A tryptophan set in a β-strand, with hydrophobic residues and several acidic side chains nearby, marked the site that a nanobody (VHH) was modelled to cover. The target was an aldehyde-activating protein from Parvibaculum. Every structure and outcome here reflects how a prediction model saw the interface, and none was measured in a laboratory.

Target sequence: MADLPIEGGCLCGAIRYELTEAPLHSTICHCRMCQQAAGAAVVPWVTVKIEAFRVTKGELKDYRSSPPASRGFCGNCGTQISFWHEARGEEIDVTLASLDDQDAFPPTRQIFTESRPAYMKGFDADLPGME

Starting nanobody: QVQLVESGGGLVQPGGSLRLSCVASGFTVSDYYMNWFRQAPGKEREFVAGVWGEDGSTYYADSVKGRFTVSRDDAKNTVYLQMNSLKPEDTGVYYCKRLDFKRIEVLWGQGTQVTVSS

Here is the predicted structure of the unmutated complex.
């Protein structure tokens, strides 16, 4: 049980945000776009209603990774913060690792495991896959 | 004052056309992702079309591709939705939406009713 609002931000402190509702999902993504955007083998995300995400300090820079989609990040330190895709409707993903308490919402599922690099085999065998 | 005002809805026969307008006040439409959504009675709002960025790139839901055209008139600070070959399933309230990715802020208009029936 987490107290609201849930807070997070980037490495350098230039971007701060709040989640005004508990996440709908907590998911590990293995897709190539997440891997390339973050420079990491996986990216854990929490999902909230877009109106529950509120920037309280600074402004995100964004990259249009595929139309219509946006990946938000700190322009000063590069921390990846948000992912939105129009097909997702009124939801937005927020990087779990950018939360102040990333252990508050442990992932309960994973997606795009077909893109898992060979060196990561076996790391996440206990999580159910999603499509 | 920041707001969106939709207009142009009405009653039309199947196969007909309508042009919706969304007039923006208090901000410049070309700075934001401007969208049209629609909502049929008892249903969730669904994406219809959007226009984004300085170049005015456009995006469409599969159900309206080839029939609807979204456009933007920067001089009038207005977003349009041209709806052709209308079908009864296009019936609903059409909303204009602004999405700001720098602060992840959403603004909705009040909606305009579109009814397609014989």
């Amino acid at each position: 049980m987490a107290d609201l609002p849930i807070e997070g931000g980037c490495l350098c402190g230039a971007i701060r945000y709040e989640l005004t509702e508990a996440p709908l999902h907590s998911t590990i993504c293995h897709c190539r776009m997440c891997q390339q955007a973050a420079g990491a083998a996986v990216v854990p995300w929490v999902t909230v209603k877009i109106e529950a995400f509120r920037v309280t300090k600074g402004e995100l820079k964004d990259y249009r990774s595929s139309p219509p989609a946006s990946r938000g990040f700190c322009g000063n330190c590069g921390t990846q913060i948000s992912f939105w895709h129009e097909a997702r409707g009124e939801e937005i993903d927020v990087t779990l690792a950018s939360l102040d308490d990333q252990d508050a919402f442990p992932p309960t599922r994973q997606i795009f495991t077909e893109s898992r690099p060979a060196y990561m085999k076996g790391f996440d065998a206990d999580l159910p896959g999603m499509e | 004052q920041v707001q969106l005002v939709e207009s142009g809805g009405g009653l039309v026969q199947p196969g007909g056309s309508l042009r919706l307008s969304c007039v923006a006040s208090g901000f410049t439409v070309s700075d934001y992702y401007m969208n049209w959504f629609r909502q049929a009675p008892g249903k969730e709002r669904e994406f219809v079309a959007g226009v984004w960025g300085e170049d005015g790139s456009t995006y469409y839901a599969d159900s309206v591709k080839g029939r609807f055209t979204v456009s933007r008139d920067d001089a009038k600070n207005t977003v349009y939705l041209q709806m052709n070959s209308l079908k009864p399933e296009d019936t609903g309230v059409y909303y204009c939406k602004r999405l700001d990715f720098k602060r992840i802020e959403v603004l909705w208009g009040q909606g305009t009713q579109v009814t397609v029936s014989s």

Residues are numbered sequentially along each chain, without an antibody numbering scheme. Each trial mutated the parent, meaning the best nanobody so far, and was compared with it.

Trial 1 made Lys102→Trp/Arg103→Tyr in CDR3. Lys102 lay against target Glu59 and shared a backbone hydrogen bond with target Leu60, while Arg103 touched target Val55 and Glu59 and hydrogen-bonded to the target backbone at Val55 and Gly58. The variant scored far below the parent and could not be placed reliably. Two aromatic rings may have been poor substitutes for flexible, positive side chains beside a glutamate.

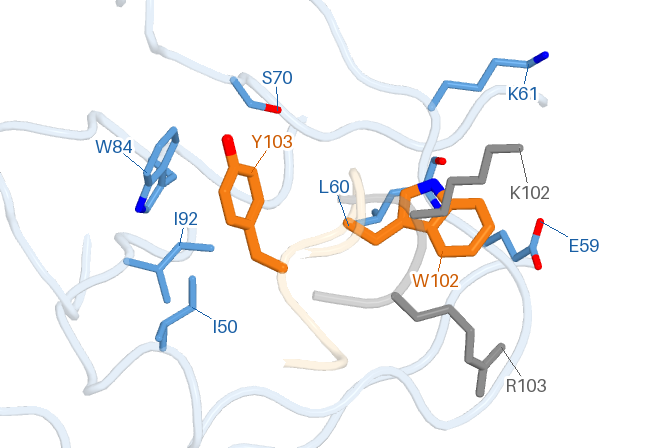
Lys102→Trp/Arg103→Tyr laid onto the parent's pose near target Glu59 and Leu60, with old side chains gray, new ones orange and target residues blue. Dashes in these pictures mark polar contacts in a single prediction; only those that persist from model to model count as bonds in the text.

Trial 2 combined Tyr33→Asn/Trp52→Asp. In CDR1, Tyr33 rested on target Trp84 and Glu86; in CDR2, Trp52 met target Arg64. The pair was computed to be unfavorable, and its binding geometry was uncertain. Losing two broad aromatic surfaces probably cost more than the short polar replacements could recover.

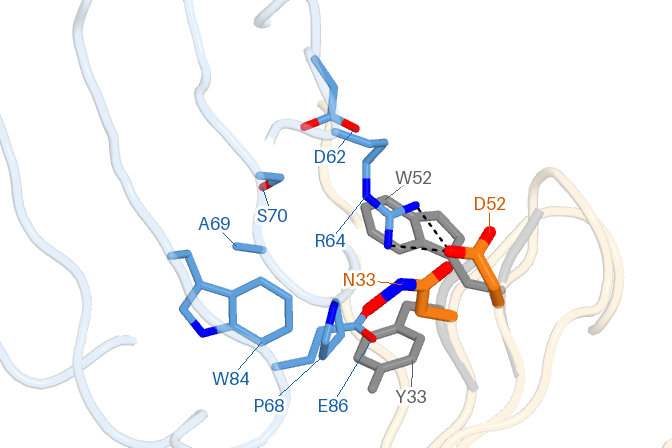
Tyr33→Asn/Trp52→Asp with target Arg64, Trp84 and Glu86.

In trial 3, Leu99→Ala/Phe101→His changed two CDR3 residues that touched target Trp84. Leu99 also reached target Ile50, and Phe101 target Asp62 and Ser70. The modelled interaction became much weaker, with no dependable pose. Reduced hydrophobic cover over the tryptophan was a plausible cause, though neither mutation was tested alone.

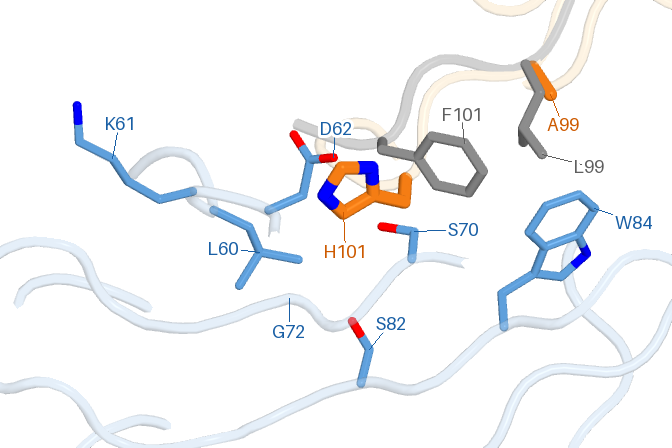
Leu99→Ala/Phe101→His laid onto the parent's pose, with target Asp62, Ser70 and Trp84.

Trial 4 tested Arg103→Ala alone, at the residue that reached target Val55, Gly58 and Glu59. It was expected to reduce affinity sharply, and the model no longer settled on a complex. A methyl group can supply neither arginine's hydrogen bonds nor much of its packing, so either loss could have been responsible.

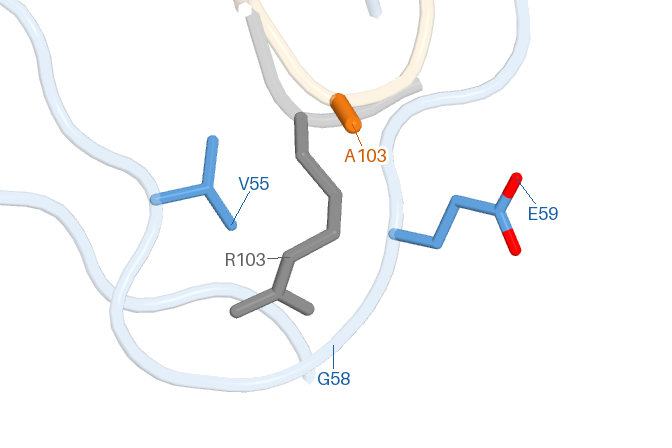
Arg103→Ala beside target Val55, Gly58 and Glu59.

Trial 5 introduced Trp52→Gly/Ile104→Ala. Trp52 leaned on target Arg64, and Ile104 of CDR3 sat among target Ile50, Phe53, Leu60 and Ile92. This design came out far behind in the prediction, without a trustworthy pose. Shortening the isoleucine probably left that hydrophobic cluster underfilled, although the glycine also removed a contact and may have loosened CDR2.

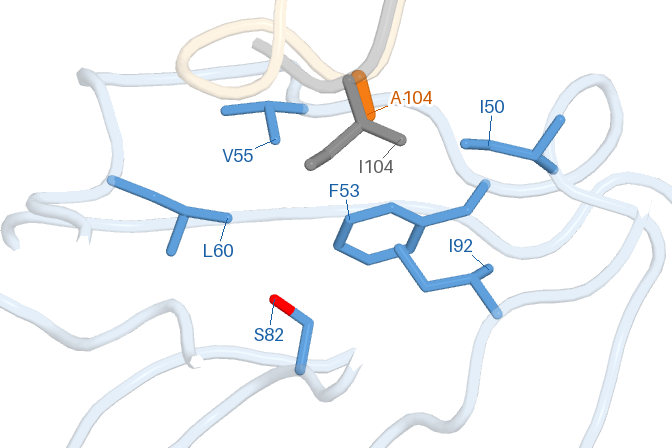
Ile104→Ala among target Ile50, Phe53, Leu60 and Ile92.

Gly53→Tyr/Val106→Asp followed in trial 6. The binder's Gly53 had no consistent partner, whereas Val106 touched target Ile50 and Glu51. The result scored far below the parent, and its contacts could not be read with confidence. An aspartate facing an isoleucine and a glutamate would plausibly suffer both loss of hydration and charge repulsion; the tyrosine might also have strained its loop.

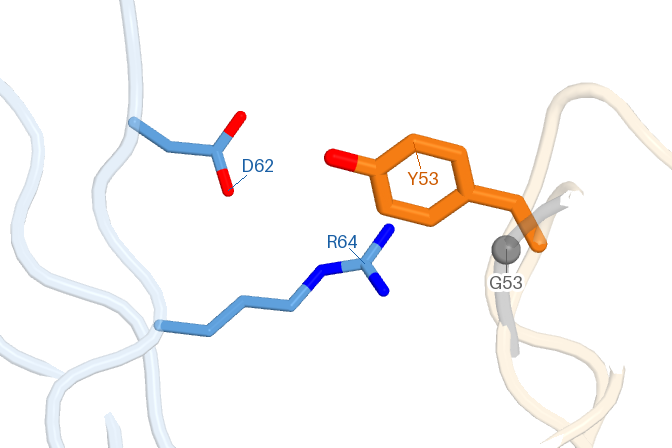
Gly53→Tyr laid onto the parent's pose, with target Asp62 and Arg64.

Trial 7 made the single mutation Leu99→Phe, where leucine contacted target Ile50 and Trp84. It was computed to be favorable and became the new parent. Phenylalanine kept both partners, and its flat ring probably fitted the tryptophan better. Neighboring contacts shifted too: binder Tyr33 gained a hydrogen bond to target Asp62 and contact with target Ser70, while binder Phe101 lost target Ser70 and Trp84, and binder Arg103 lost target Glu59.

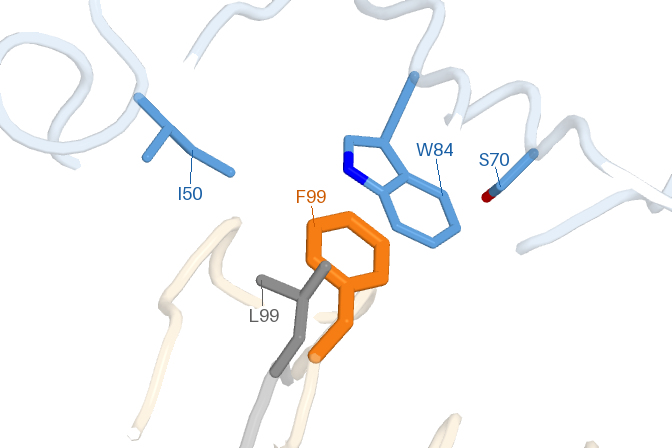
Leu99→Phe with target Ile50, Ser70 and Trp84.

In trial 8, Arg103→Pro replaced a side chain that still lay on target Val55 and bonded to the target backbone. The modelled interaction weakened greatly, leaving no credible pose. Proline has little reach and restricts the backbone, and either property could have disturbed this stretch of CDR3.

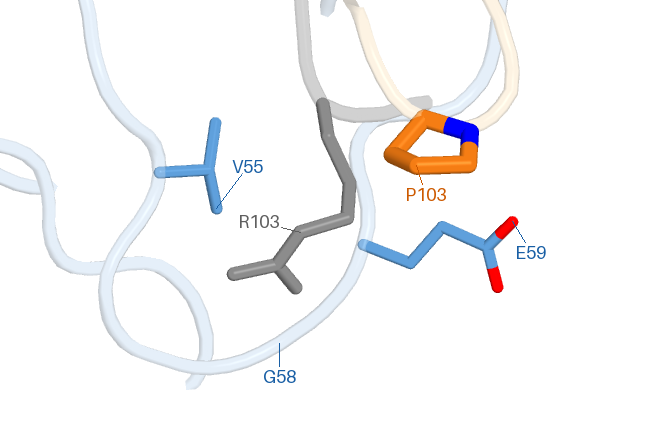
Arg103→Pro near target Val55, Gly58 and Glu59.

Trial 9 paired Ser57→Phe/Lys102→Tyr. Ser57 in CDR2 made no lasting contact, and Lys102 adjoined target Glu59 and Leu60. The variant fell far behind in the prediction and lacked a well-defined placement. As in trial 1, an aromatic residue at 102 may have been a poor match for the glutamate, but again a second mutation clouded the cause.

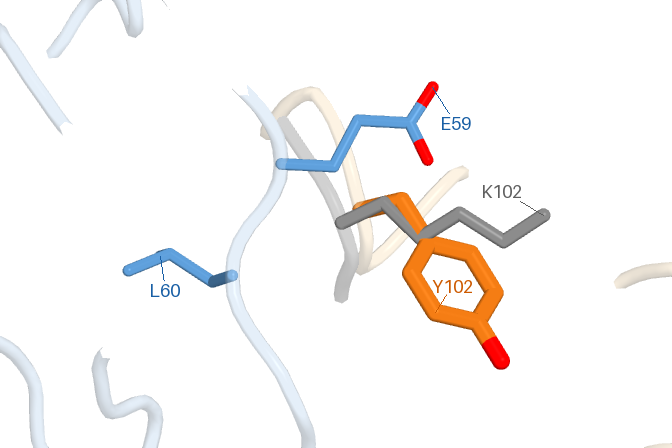
Lys102→Tyr beside target Glu59 and Leu60.

Trial 10 tried Ser57→Trp/Ile104→Met, altering the same uninvolved serine and the isoleucine in the target's hydrophobic cluster. A large loss of affinity was predicted, and no reliable complex emerged. Methionine is hydrophobic but unbranched and more flexible, so shape may have mattered at 104. The bulky tryptophan could equally have interfered.

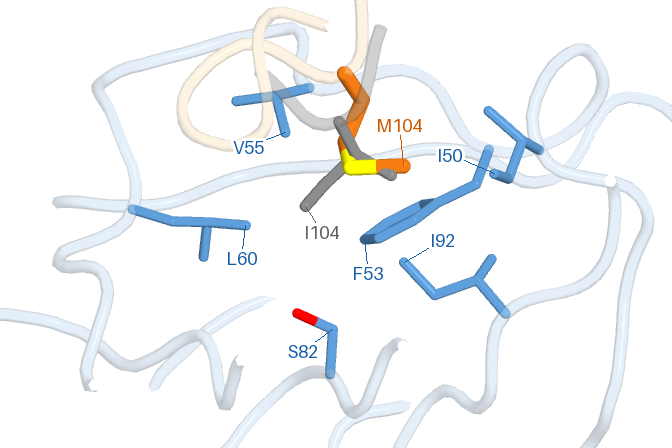
Ile104→Met among target Ile50, Phe53, Leu60 and Ile92.

Trial 11 made Tyr33→Arg/Tyr59→Arg. Tyr33 hydrogen-bonded to target Asp62 and touched target Ser70 and Trp84, while binder Tyr59 lay against target Pro67 and Pro68. The combination was computed to be strongly unfavorable, with its pose left in doubt. Aromatic rings pack well on prolines, so losing Tyr59 was one possible cause, but this trial could not separate the two arginines.

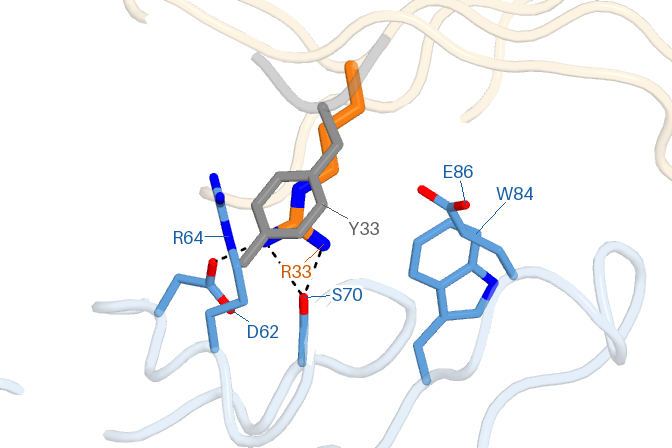
Tyr33→Arg with target Asp62, Arg64, Ser70 and Trp84.

Trial 12 made Arg103→Lys, at the side chain bonded to the backbone of target Val55 and Gly58. It scored about level with the parent, which was retained. Lysine lost those hydrogen bonds and lay against target Glu59 instead, suggesting that the bonds were dispensable if another contact was available.

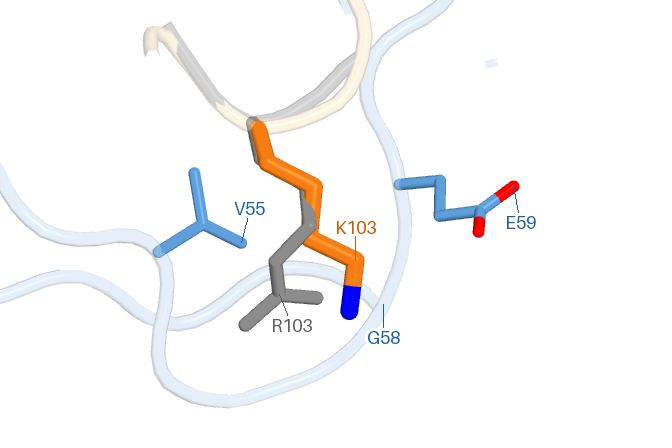
Arg103→Lys with target Val55, Gly58 and Glu59.

In trial 13, Phe99→Tyr/Lys102→Asn changed the ring on target Ile50 and Trp84 and the lysine beside target Glu59 and Leu60. The pair was expected to reduce affinity greatly, and the model gave no firm arrangement. Burying a hydroxyl in nonpolar surroundings could have been costly, as could removing a long, positive side chain near the glutamate.

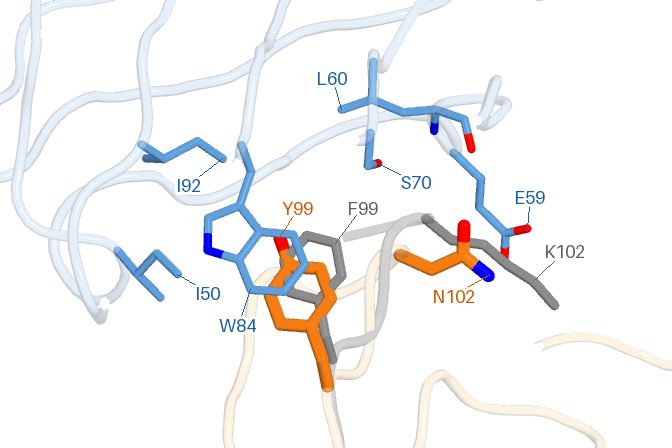
Phe99→Tyr/Lys102→Asn with target Ile50, Glu59, Leu60 and Trp84.

Trial 14 brought in Ser57→Arg/Ile104→Trp. Ser57 still had no regular partner, and Ile104 contacted target Ile50, Phe53, Leu60 and Ile92. The design scored far below the parent and had no convincing pose. Tryptophan was probably too large for the cluster, although an effect of the arginine could not be excluded.

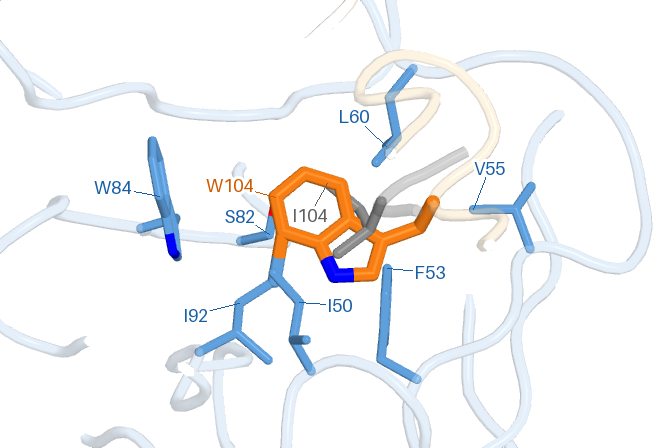
Ile104→Trp among target Phe53, Leu60, Trp84 and Ile92.

Trial 15 tested Arg103→Ile, replacing the arginine that met target Val55 and Gly58. The modelled interaction was essentially unchanged, so the parent stayed. Isoleucine kept the contact with target Val55 despite having no charge or side-chain hydrogen bonds. Taken with alanine, proline and lysine, this suggested that position 103 chiefly needed enough side chain to pack against the target.

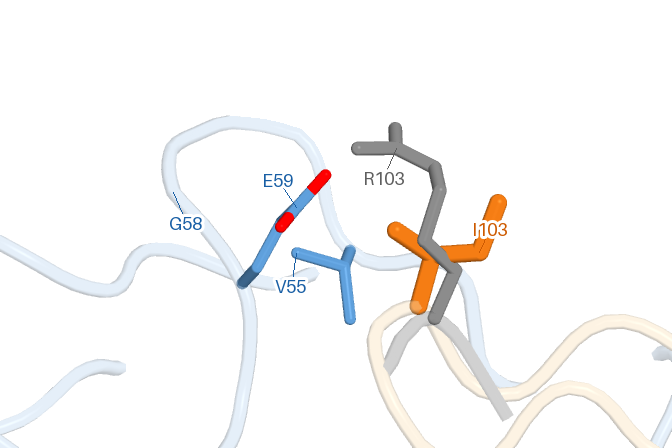
Arg103→Ile beside target Val55, Gly58 and Glu59.

Trial 16 combined Trp52→Tyr/Lys102→Arg. In this parent, Trp52 touched target Arg64, Pro67, Pro68 and Glu86, and Lys102 met target Glu59 and Leu60. The variant came out ahead in the prediction, and both mutations were carried forward. Tyr52 contacted only target Arg64, while Arg102 preserved the lysine's packing and backbone bond. Binder Asn35 gained a hydrogen bond to target Glu86, and binder Phe101 reached target Lys61. The mutated residues' own contacts did not explain the gain, which may have come from these adjustments nearby.

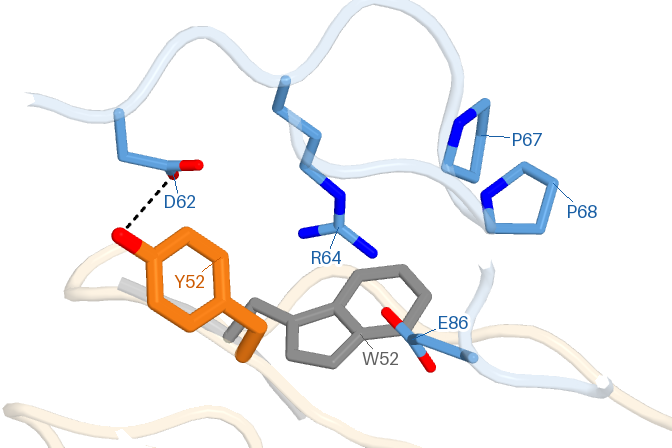
Trp52→Tyr with target Arg64, Pro67, Pro68 and Glu86.

Trial 17 made Tyr33→Arg/Lys97→Gly. Tyr33 hydrogen-bonded to target Asp62 and touched target Ser70, Trp84 and Glu86; Lys97 in CDR3 formed a salt bridge with target Glu90. The pair was expected to enhance affinity and became the parent. Arg33 formed a salt bridge with target Asp62, touched target Ser70 and bonded to the backbone of target Pro68 and Ala69, despite lying near the like charge of target Arg64. Gly97 had no stable contact, but the framework gained salt bridges from binder Glu44 to target Lys49 and from binder Arg45 to target Glu90. The contacts newly gained in trial 16 disappeared, as did the packing of binder Arg102 on target Glu59.

Removing the lysine may have freed target Glu90 for the framework, though neither mutation could be credited alone. The contrast with trial 11 showed that the same Tyr33→Arg could fare differently with another partner mutation and another parent.

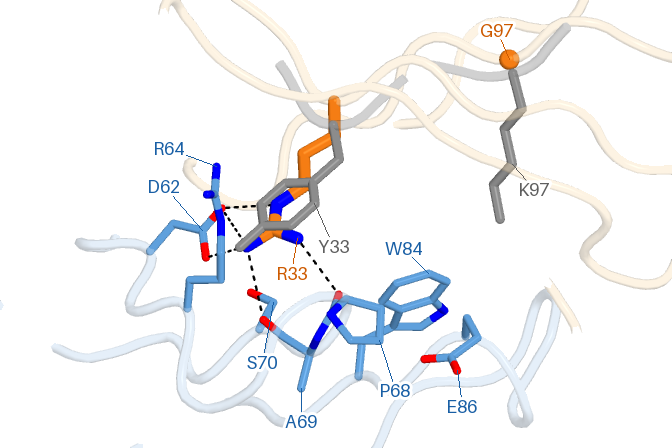
Tyr33→Arg/Lys97→Gly with target Asp62, Arg64, Pro68, Ala69 and Ser70.

Trial 18 introduced Gly97→Lys/Ile104→Met. Gly97 had no persistent target contact, and Ile104 touched target Phe53, Leu60 and Ile92. The modelled interaction became much weaker, and the parent was kept. Lys97 regained its salt bridge to target Glu90, and Met104 added target Val55 to the isoleucine's partners. Other contacts appeared as well, but binder Glu44 lost its bridge to target Lys49, binder Arg45 its packing on target Glu90, and binder Arg33 its bond to target Pro68. Those losses, or a poorer fit of methionine, may have outweighed the additions.

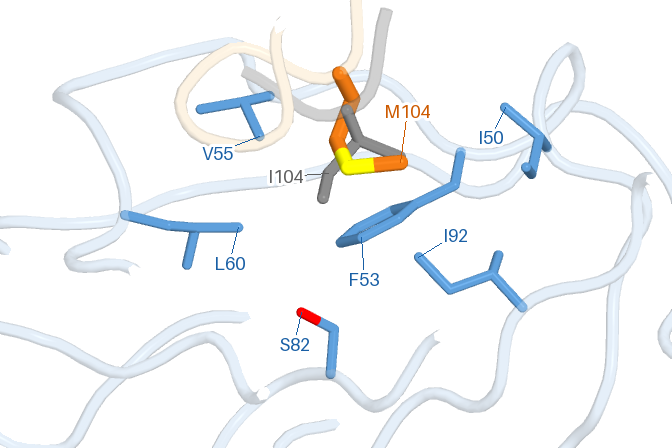
Ile104→Met with target Phe53, Val55, Leu60 and Ile92.

The best design overall came from trial 17 and carried Tyr33→Arg/Trp52→Tyr/Lys97→Gly/Leu99→Phe/Lys102→Arg. It scored far above the starting nanobody, and its interface was predicted with confidence.

Final nanobody: QVQLVESGGGLVQPGGSLRLSCVASGFTVSDYRMNWFRQAPGKEREFVAGVYGEDGSTYYADSVKGRFTVSRDDAKNTVYLQMNSLKPEDTGVYYCGRFDFRRIEVLWGQGTQVTVSS

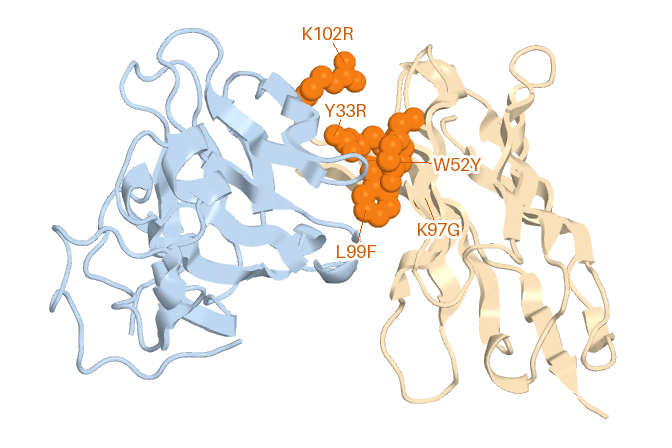
The whole final complex, with the target pale blue, the binder pale orange and side chains that differ from the start shown as orange spheres.

The predictions favored a binder with a hydrophobic core in CDR3: Phe99 and Phe101 on target Trp84, Ile104 among target Phe53, Leu60 and Ile92, and Val106 on target Ile50. Only Phe99 was shown to be an improvement by itself. Beside this core, they favored lysine or arginine at binder position 102, with its backbone bonded to target Leu60, and a substantial side chain at 103, where arginine, lysine and isoleucine fared alike. Around the edge, the preferred design placed binder Tyr52 and Tyr59 against the target's Pro67–Pro68 loop and combined Arg33, facing target Asp62, with Gly97, while framework charges met target Lys49 and Glu90.

The clearest things to avoid in the binder were alanine and proline at 103. On the weaker evidence of paired mutations, the predictions also disfavored replacing Ile104, putting an aromatic residue or asparagine at 102, placing a charge at 59 or 106, and making the residues over target Trp84 small or polar.